# Designing a minibinder against a RimI-like enzyme

The target is an Actinoplanes protein annotated as a ribosomal protein S18 acetylase RimI-like enzyme. Its site spans helices, strands and loops, mixing aromatic, aliphatic and charged side chains.

Target sequence: MLRKGFRFTHGYDPSMIELHLENAASMWASRHPGATRGDGYFLTEHPAGARAILLDATASPEKVLALAPNRPLLIEDAFGILPGGTLRMPIMIRDPQHPPTLTPSGVRVTEATDPEELAVAEQVMVDGFPFPAYQPWSPGQALPPSLLRNPGWQFWLARIDSSPAAAAYTFDDGTTTGVYWLATMPEHRSRGAARAILSTAIAARPDRPFTLVATEAGRPLYESLGFTTATTTTWQTRPPVQQPQPPPHPAKAG

Starting binder, 90 residues: DDFDFDFDDDDDDFKEFAKFLMEFFSSNGDEDSKKAVTSFVAWLKKNKNFKNWIFSFGDGDPSEAFLGLITEFQEFKEEHPDFFPKRKRR

The predicted pose of the binder on its target:
Amino acid sequence: MLRKGFRFTHGYDPSMIELHLENAASMWASRHPGATRGDGYFLTEHPAGARAILLDATASPEKVLALAPNRPLLIEDAFGILPGGTLRMPIMIRDPQHPPTLTPSGVRVTEATDPEELAVAEQVMVDGFPFPAYQPWSPGQALPPSLLRNPGWQFWLARIDSSPAAAAYTFDDGTTTGVYWLATMPEHRSRGAARAILSTAIAARPDRPFTLVATEAGRPLYESLGFTTATTTTWQTRPPVQQPQPPPHPAKAG
Amino acid sequence: DDFDFDFDDDDDDFKEFAKFLMEFFSSNGDEDSKKAVTSFVAWLKKNKNFKNWIFSFGDGDPSEAFLGLITEFQEFKEEHPDFFPKRKRR
């Protein structure tokens, strides 16, 4: 249990960090029904490996590093308790009382609410993050249509001149809305599409704090929308501890 | 080693991306791991559109990007096992 009013958290409210961590854990749990929680951590499987999120500073570094020993393990550590991780990224939070911002003109944002609309948004997310792992892409490979049945999930698509330009998803966990996989097609960057998505998503949930993990390149956009940095979180991988089994290699087809 | 980086240039964005990948995949500094990551970076550049990968971290939560990188690295390991330390093989 995180202590409120923690006296040595100079300039940061620990509950703000927890808003992100619980939202991310809840989002991943809603994507993967086999997700579990242990003492101070969240763990889920993924086709690429396993994902752990430290939920508080009481987690045992040794136990966390031993998780999923046959898999690569991606770990998010917002408390700095694990050795070795050096990749740091800001957790940013937007206060719901911050004044709303205007959606840029010339950008149309819609919510994708059926499998065909979701597939368009998914393609933009996959193409805006053009990892070869998602190529050739098939609809539902990254974002299955079953997610549309969960009311916390919303999928956003921005269009410029009728062309898909940017997409993202948001997950509302009942207290906080997290922003994930906000991607802009290379040919449409710097045209306000990402801002339009964020402004629309924020307007759709005006009473929620919003959270995301940002890169330095994205930070000016998020700051202009009222996001502030709560802390940095450390990301690292742990390779398999046991020798990997010789599994069949999936062809990256859904 | 025969992997010459064909980074003919002063592309600071690519150099920063390569440094990021070294930090992300390096298992703390043995030379075989560093060589493997270096070869992976060259392989990514050869597949074109690597500049879009650099900008993929600009927007939102990086979890999908990181999971995608793990997938690409595993695929690279399967295609190029000679760059990785062998557990007890031949």

All structures and binding effects here are predictions from computer-built interfaces, not measurements. Each step makes substitutions in the best binder so far, the incumbent, and is compared with it.

## Step 1: E64V

Binder Glu64, in helix 4, forms a salt bridge with target Arg31, hydrogen-bonds to Tyr169 and touches Trp181. What does valine do here?

Prediction: The rank is about the same, so the incumbent stays. The binder adopts a different pose, with Val64 against target Trp28. Nonpolar contact may offset the lost polar bonds.

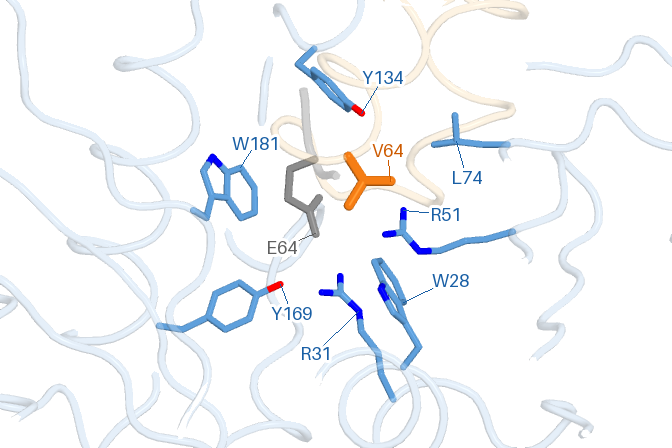
E64V near target Trp28, Arg31 and Tyr169, with the old side chain gray, the new one orange and target residues blue. Here and below, any dashes link polar atoms that lie close in one sampled model; some don't hold up in repeat predictions, and the text doesn't count them.

## Step 2: G60L+E64F

The backbone of binder Gly60, in a loop, hydrogen-bonds to target Tyr222, while Glu64 pairs with Arg31. How do leucine and phenylalanine fare?

Prediction: The effect is roughly neutral, and neither is kept. In another altered pose, Leu60 meets target His46 and bonds through its backbone to Tyr134, while Phe64 lies against Trp28, Arg51 and Leu74.

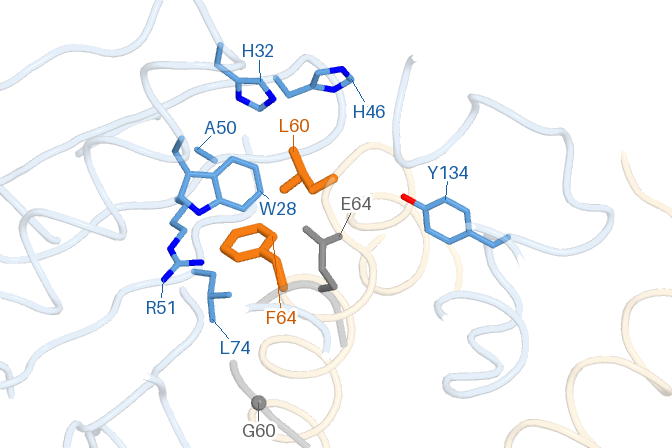
G60L+E64F with target Trp28, His46, Arg51, Leu74 and Tyr134.

## Step 3: S27E+G58K

Binder Ser27, in a loop, has no stable target contact. Gly58, in helix 3, makes a backbone hydrogen bond to target Thr215. What follows from adding charges at both?

Prediction: The design ranks higher and becomes the incumbent. Glu27 also lacks a stable contact, but Lys58 rests on target Ala217 and bonds backbone to backbone with Gly218. Binder Asn52 and Ser56 gain hydrogen bonds to the target backbone at Asp127 and Gly128. Better seating of helix 3 may explain the gain, though neither substitution is tested alone.

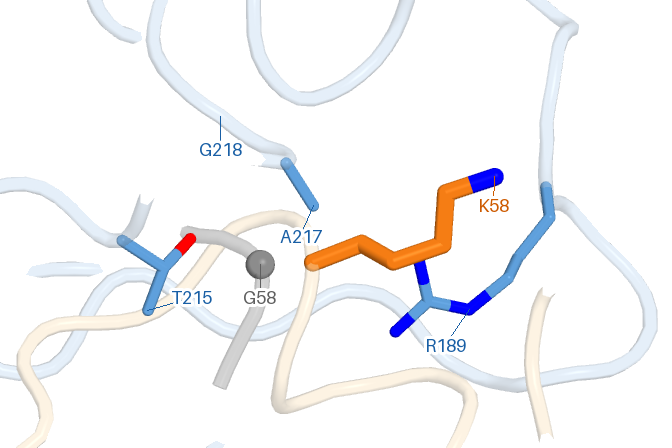
G58K with target Thr215, Ala217 and Gly218.

## Step 4: F55H+L67R

Binder Phe55, in helix 3, contacts target Pro186 and Arg189. Leu67, in helix 4, sits among target His46, Ala48, Leu74 and Phe131. Do more polar side chains suit them?

Prediction: The pair ranks lower and is dropped. No reliable pose emerges, so contacts cannot explain the result. Burying arginine among largely nonpolar neighbours could be costly, but histidine may also contribute.

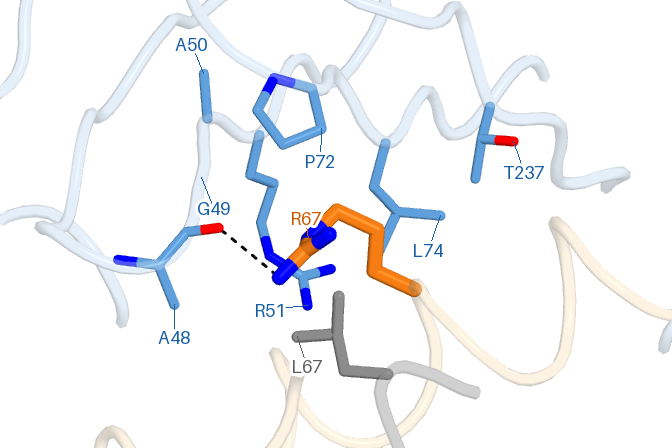
L67R with target Ala48, Arg51 and Leu74.

## Step 5: S56A

Binder Ser56, in helix 3, touches target Phe129 and hydrogen-bonds to the Gly128 backbone. What happens without its hydroxyl?

Prediction: Modelled binding is little changed, and serine stays. Ala56 still touches target Phe129 but lacks the hydrogen bond, which therefore seems dispensable.

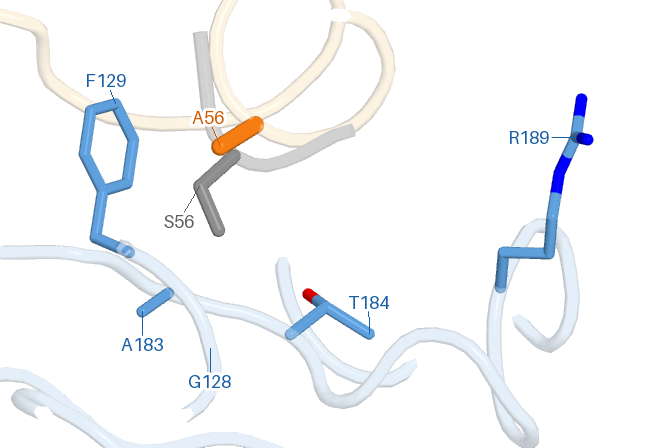
S56A with target Gly128 and Phe129.

## Step 6: D61N+E72Q

Binder Asp61, in the loop before helix 4, lies against target Tyr180. Glu72, within that helix, touches target Pro132. What if both acids become amides?

Prediction: The design ranks about level with the incumbent, which remains. Both contacts persist, and Asn61 adds hydrogen bonds to the target backbone at Val179 and Trp181. Extra bonds need not bring a net gain.

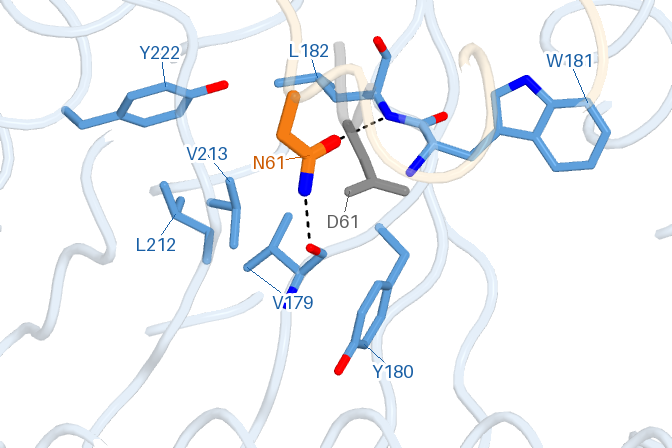
D61N with target Val179, Tyr180 and Trp181.

## Step 7: F24L+D59S

Binder Phe24, in helix 1, contacts target Leu74, Leu87, Gln236 and Thr237. Asp59, in helix 3, hydrogen-bonds to target Thr184 and, through its backbone, Tyr222. How do smaller residues compare?

Prediction: The pair is predicted to boost binding, and both carry forward. Leu24 keeps target Leu87 and Thr237, adding a backbone hydrogen bond to the latter. Ser59 bonds to the target's Leu182 backbone. Either a closer fit of helix 1 or the removal of a charge could be responsible.

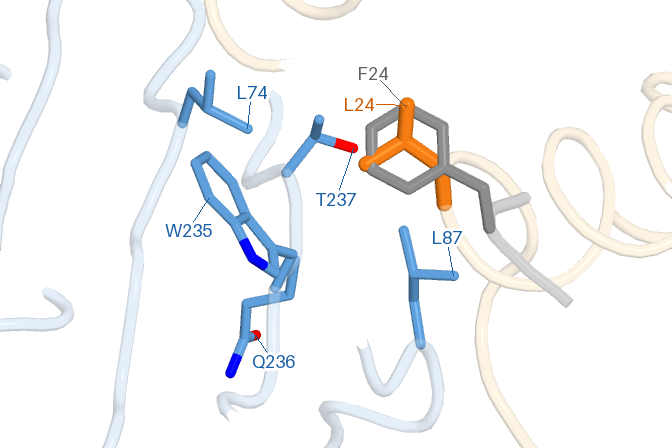
F24L with target Leu74, Leu87 and Thr237.

## Step 8: D61E

Binder Asp61 still rests on target Tyr180. What does lengthening it by one methylene do?

Prediction: The effect is positive, and Glu61 joins the incumbent. The pose shifts. Glu61 fits against target Val179, Tyr180 and Leu182, hydrogen-bonds to the Trp181 backbone and pairs its own backbone with that of Leu182. Because the charge is unchanged, extra reach is the likely advantage.

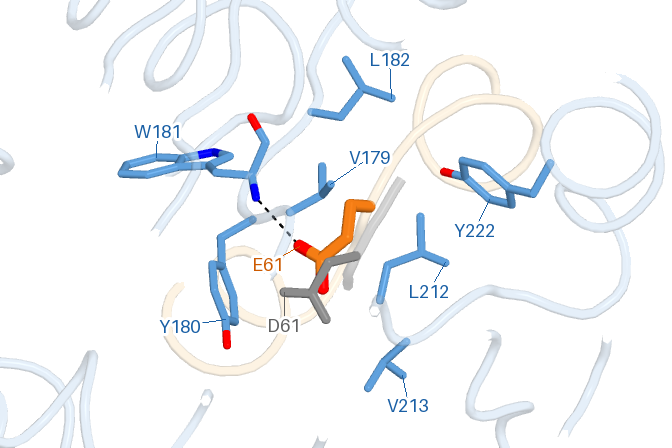
D61E with target Val179, Tyr180, Trp181 and Leu182.

## Step 9: E16D+E72I

Binder Glu16, in helix 1, only grazes target Ala217, while Glu72 lies on Pro132. How do aspartate and isoleucine perform?

Prediction: This variant ranks lower and is set aside. Asp16 has no lasting contact, and Ile72 leaves target Pro132, merely brushing Phe131. Binder Glu64 also loses a hydrogen bond to target Tyr169. Losing the proline contact may matter, but the substitutions cannot be separated.

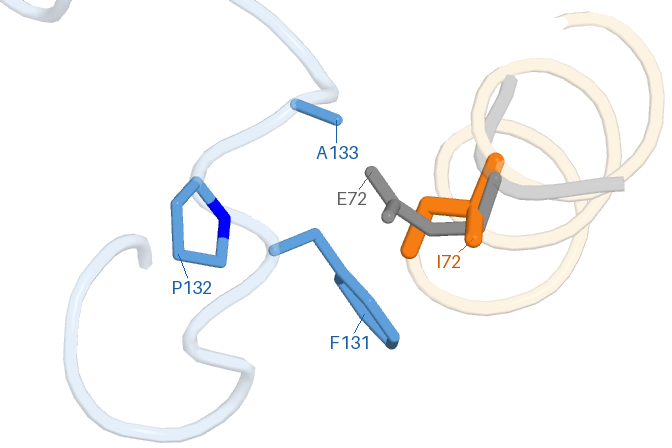
E72I with target Phe131, Pro132 and Ala133.

## Step 10: S56W

Binder Ser56 retains its contacts with target Gly128 and Phe129. What does tryptophan do in its place?

Prediction: It is expected to diminish binding, so serine remains. Trp56 touches target Phe129, but binder Trp53 loses that residue and Lys58 loses its bond to target Gly218. Since alanine is tolerated without the hydroxyl, bulk disturbing helix 3 is the likelier cause.

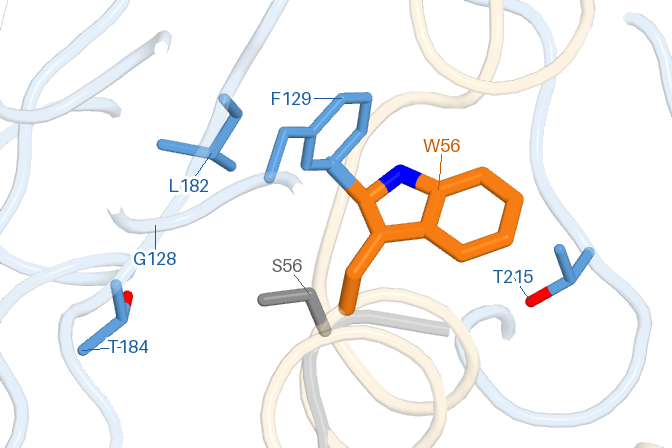
S56W with target Gly128, Phe129 and Leu182.

## Step 11: E72N

Binder Glu72 contacts target Pro132. How does a shorter, neutral side chain compare?

Prediction: The effect is negative, and the incumbent stands. Asn72 still reaches target Pro132, but the pose shifts, costing binder Asn52 its contact and Trp53 its hydrogen bond with target Pro130. Glutamine is tolerated in step 6, albeit alongside D61N, so length may matter more than charge.

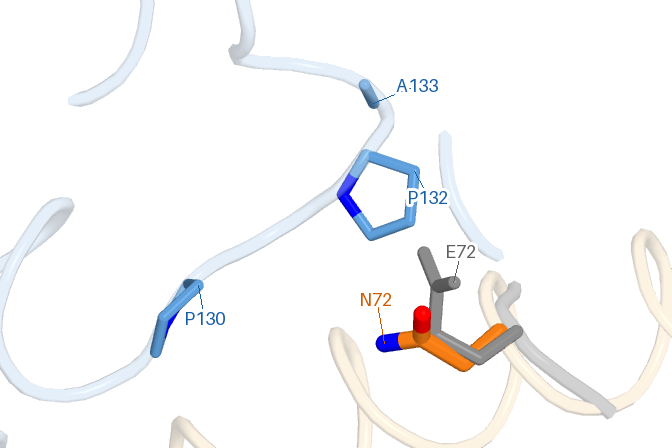
E72N with target Pro130, Pro132 and Ala133.

## Step 12: L24V+S59Q

Binder Leu24 contacts target Leu87 and Thr237. Ser59 now only skims target Leu182, Ala194, Leu221 and Tyr222. What comes of shortening the first and lengthening the second?

Prediction: The pair ranks lower and is not kept. Gln59 makes the same faint contacts, while Val24 retains only target Leu87. Binder Phe20, Glu23 and Phe25 also lose contacts, suggesting that valine seats helix 1 poorly, though glutamine may share the blame.

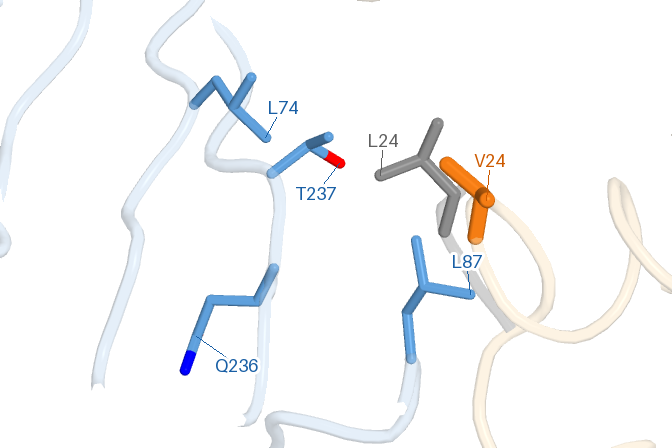
L24V with target Leu87, Gln236 and Thr237.

## Step 13: F66L

Binder Phe66, in helix 4, sits against target Leu74, Leu87, Met89 and Trp235. What happens when leucine replaces the ring?

Prediction: The design ranks higher and takes over as incumbent. Leu66 touches only target Leu74 and Trp235, and binder Lys58 loses its bond to target Gly218. The contacts do not explain the gain; perhaps leucine fits with less strain.

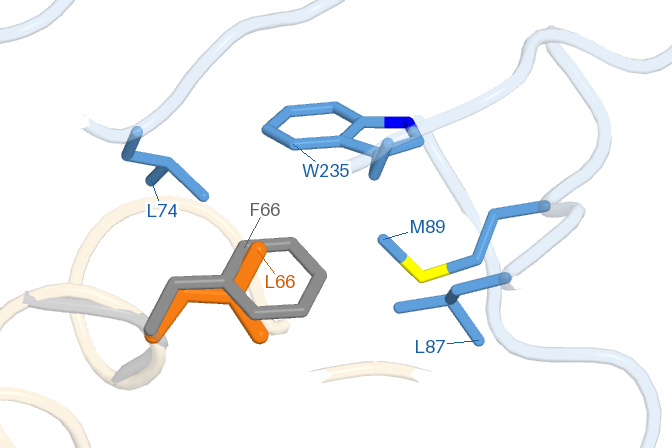
F66L with target Leu74, Leu87, Met89 and Trp235.

## Step 14: P62I+A65L

In helix 4, binder Pro62 touches target Phe129 and Thr215, and Ala65 also meets Phe129. How do larger hydrophobic residues fare?

Prediction: Together they diminish modelled binding and are discarded. Ile62 contacts target Met89 and Val213 instead, while Leu65 stays on Phe129. Binder Trp53 loses its Phe129 contact and Pro130 hydrogen bond, and Gly60 loses its bond to target Tyr222. Crowding, or the loss of proline's rigidity, may be the cause.

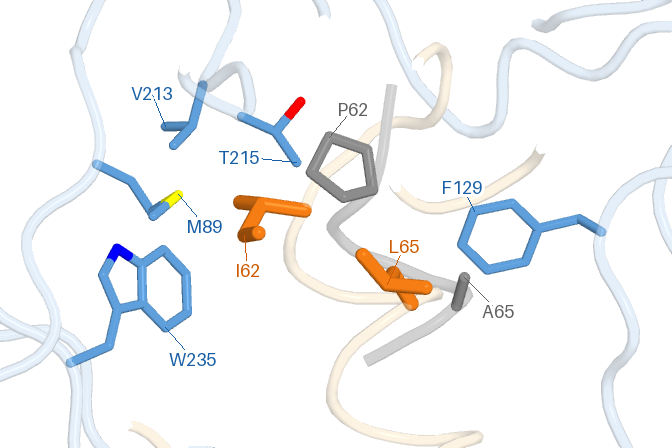
P62I+A65L with target Met89, Phe129, Val213 and Thr215.

## Step 15: E64L

Binder Glu64 pairs with target Arg31, hydrogen-bonds to Tyr169 and touches Phe131 and Trp181. What does leucine do here?

Prediction: The rank hardly moves, and glutamate stays. Leu64 lies against target Trp28 and Trp181. As with valine and phenylalanine, nonpolar packing appears to compensate for the salt bridge.

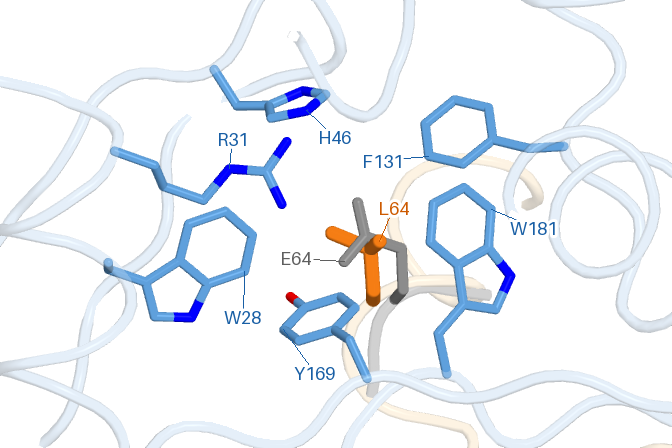
E64L with target Trp28, Arg31, Tyr169 and Trp181.

## The resulting design

The best design comes from step 13 and carries F24L+S27E+G58K+D59S+D61E+F66L. It ranks far above the start, and its interface is predicted with confidence.

Final binder: DDFDFDFDDDDDDFKEFAKFLMELFSENGDEDSKKAVTSFVAWLKKNKNFKNWIFSFKSGEPSEALLGLITEFQEFKEEHPDFFPKRKRR

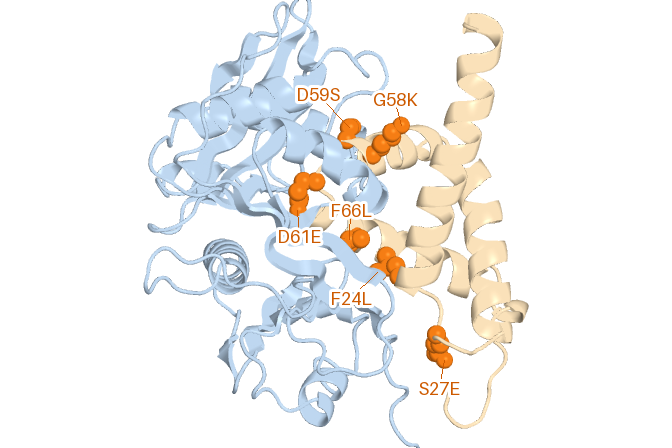
The whole final complex, with the target pale blue, the binder pale orange and side chains that differ from the start as orange spheres.

## What this target wants from a binder

The predictions favor glutamate at binder position 61, long enough to engage target Val179 through Leu182. They also favor medium-sized hydrophobic residues on the target's strands: Leu66 against Leu74 and Trp235, and Leu24 against Leu87 and Thr237. The evidence for Leu24, Glu27, Lys58 and Ser59 comes from paired substitutions.

Around target Phe129, the models prefer a small residue at binder position 56 and the compact Pro62 and Ala65, with Trp53 covering target Phe129, Pro130 and Pro132. Binder Phe55 and Leu67 appear best left hydrophobic. Position 72 seems to suit a long polar side chain, whereas position 64 accepts glutamate or a hydrophobic residue.

The predictions disfavor tryptophan at 56 and asparagine at 72, along with the combinations F55H+L67R, E16D+E72I, L24V+S59Q and P62I+A65L. Overall, side-chain size and reach appear to be better guides than simply adding contacts.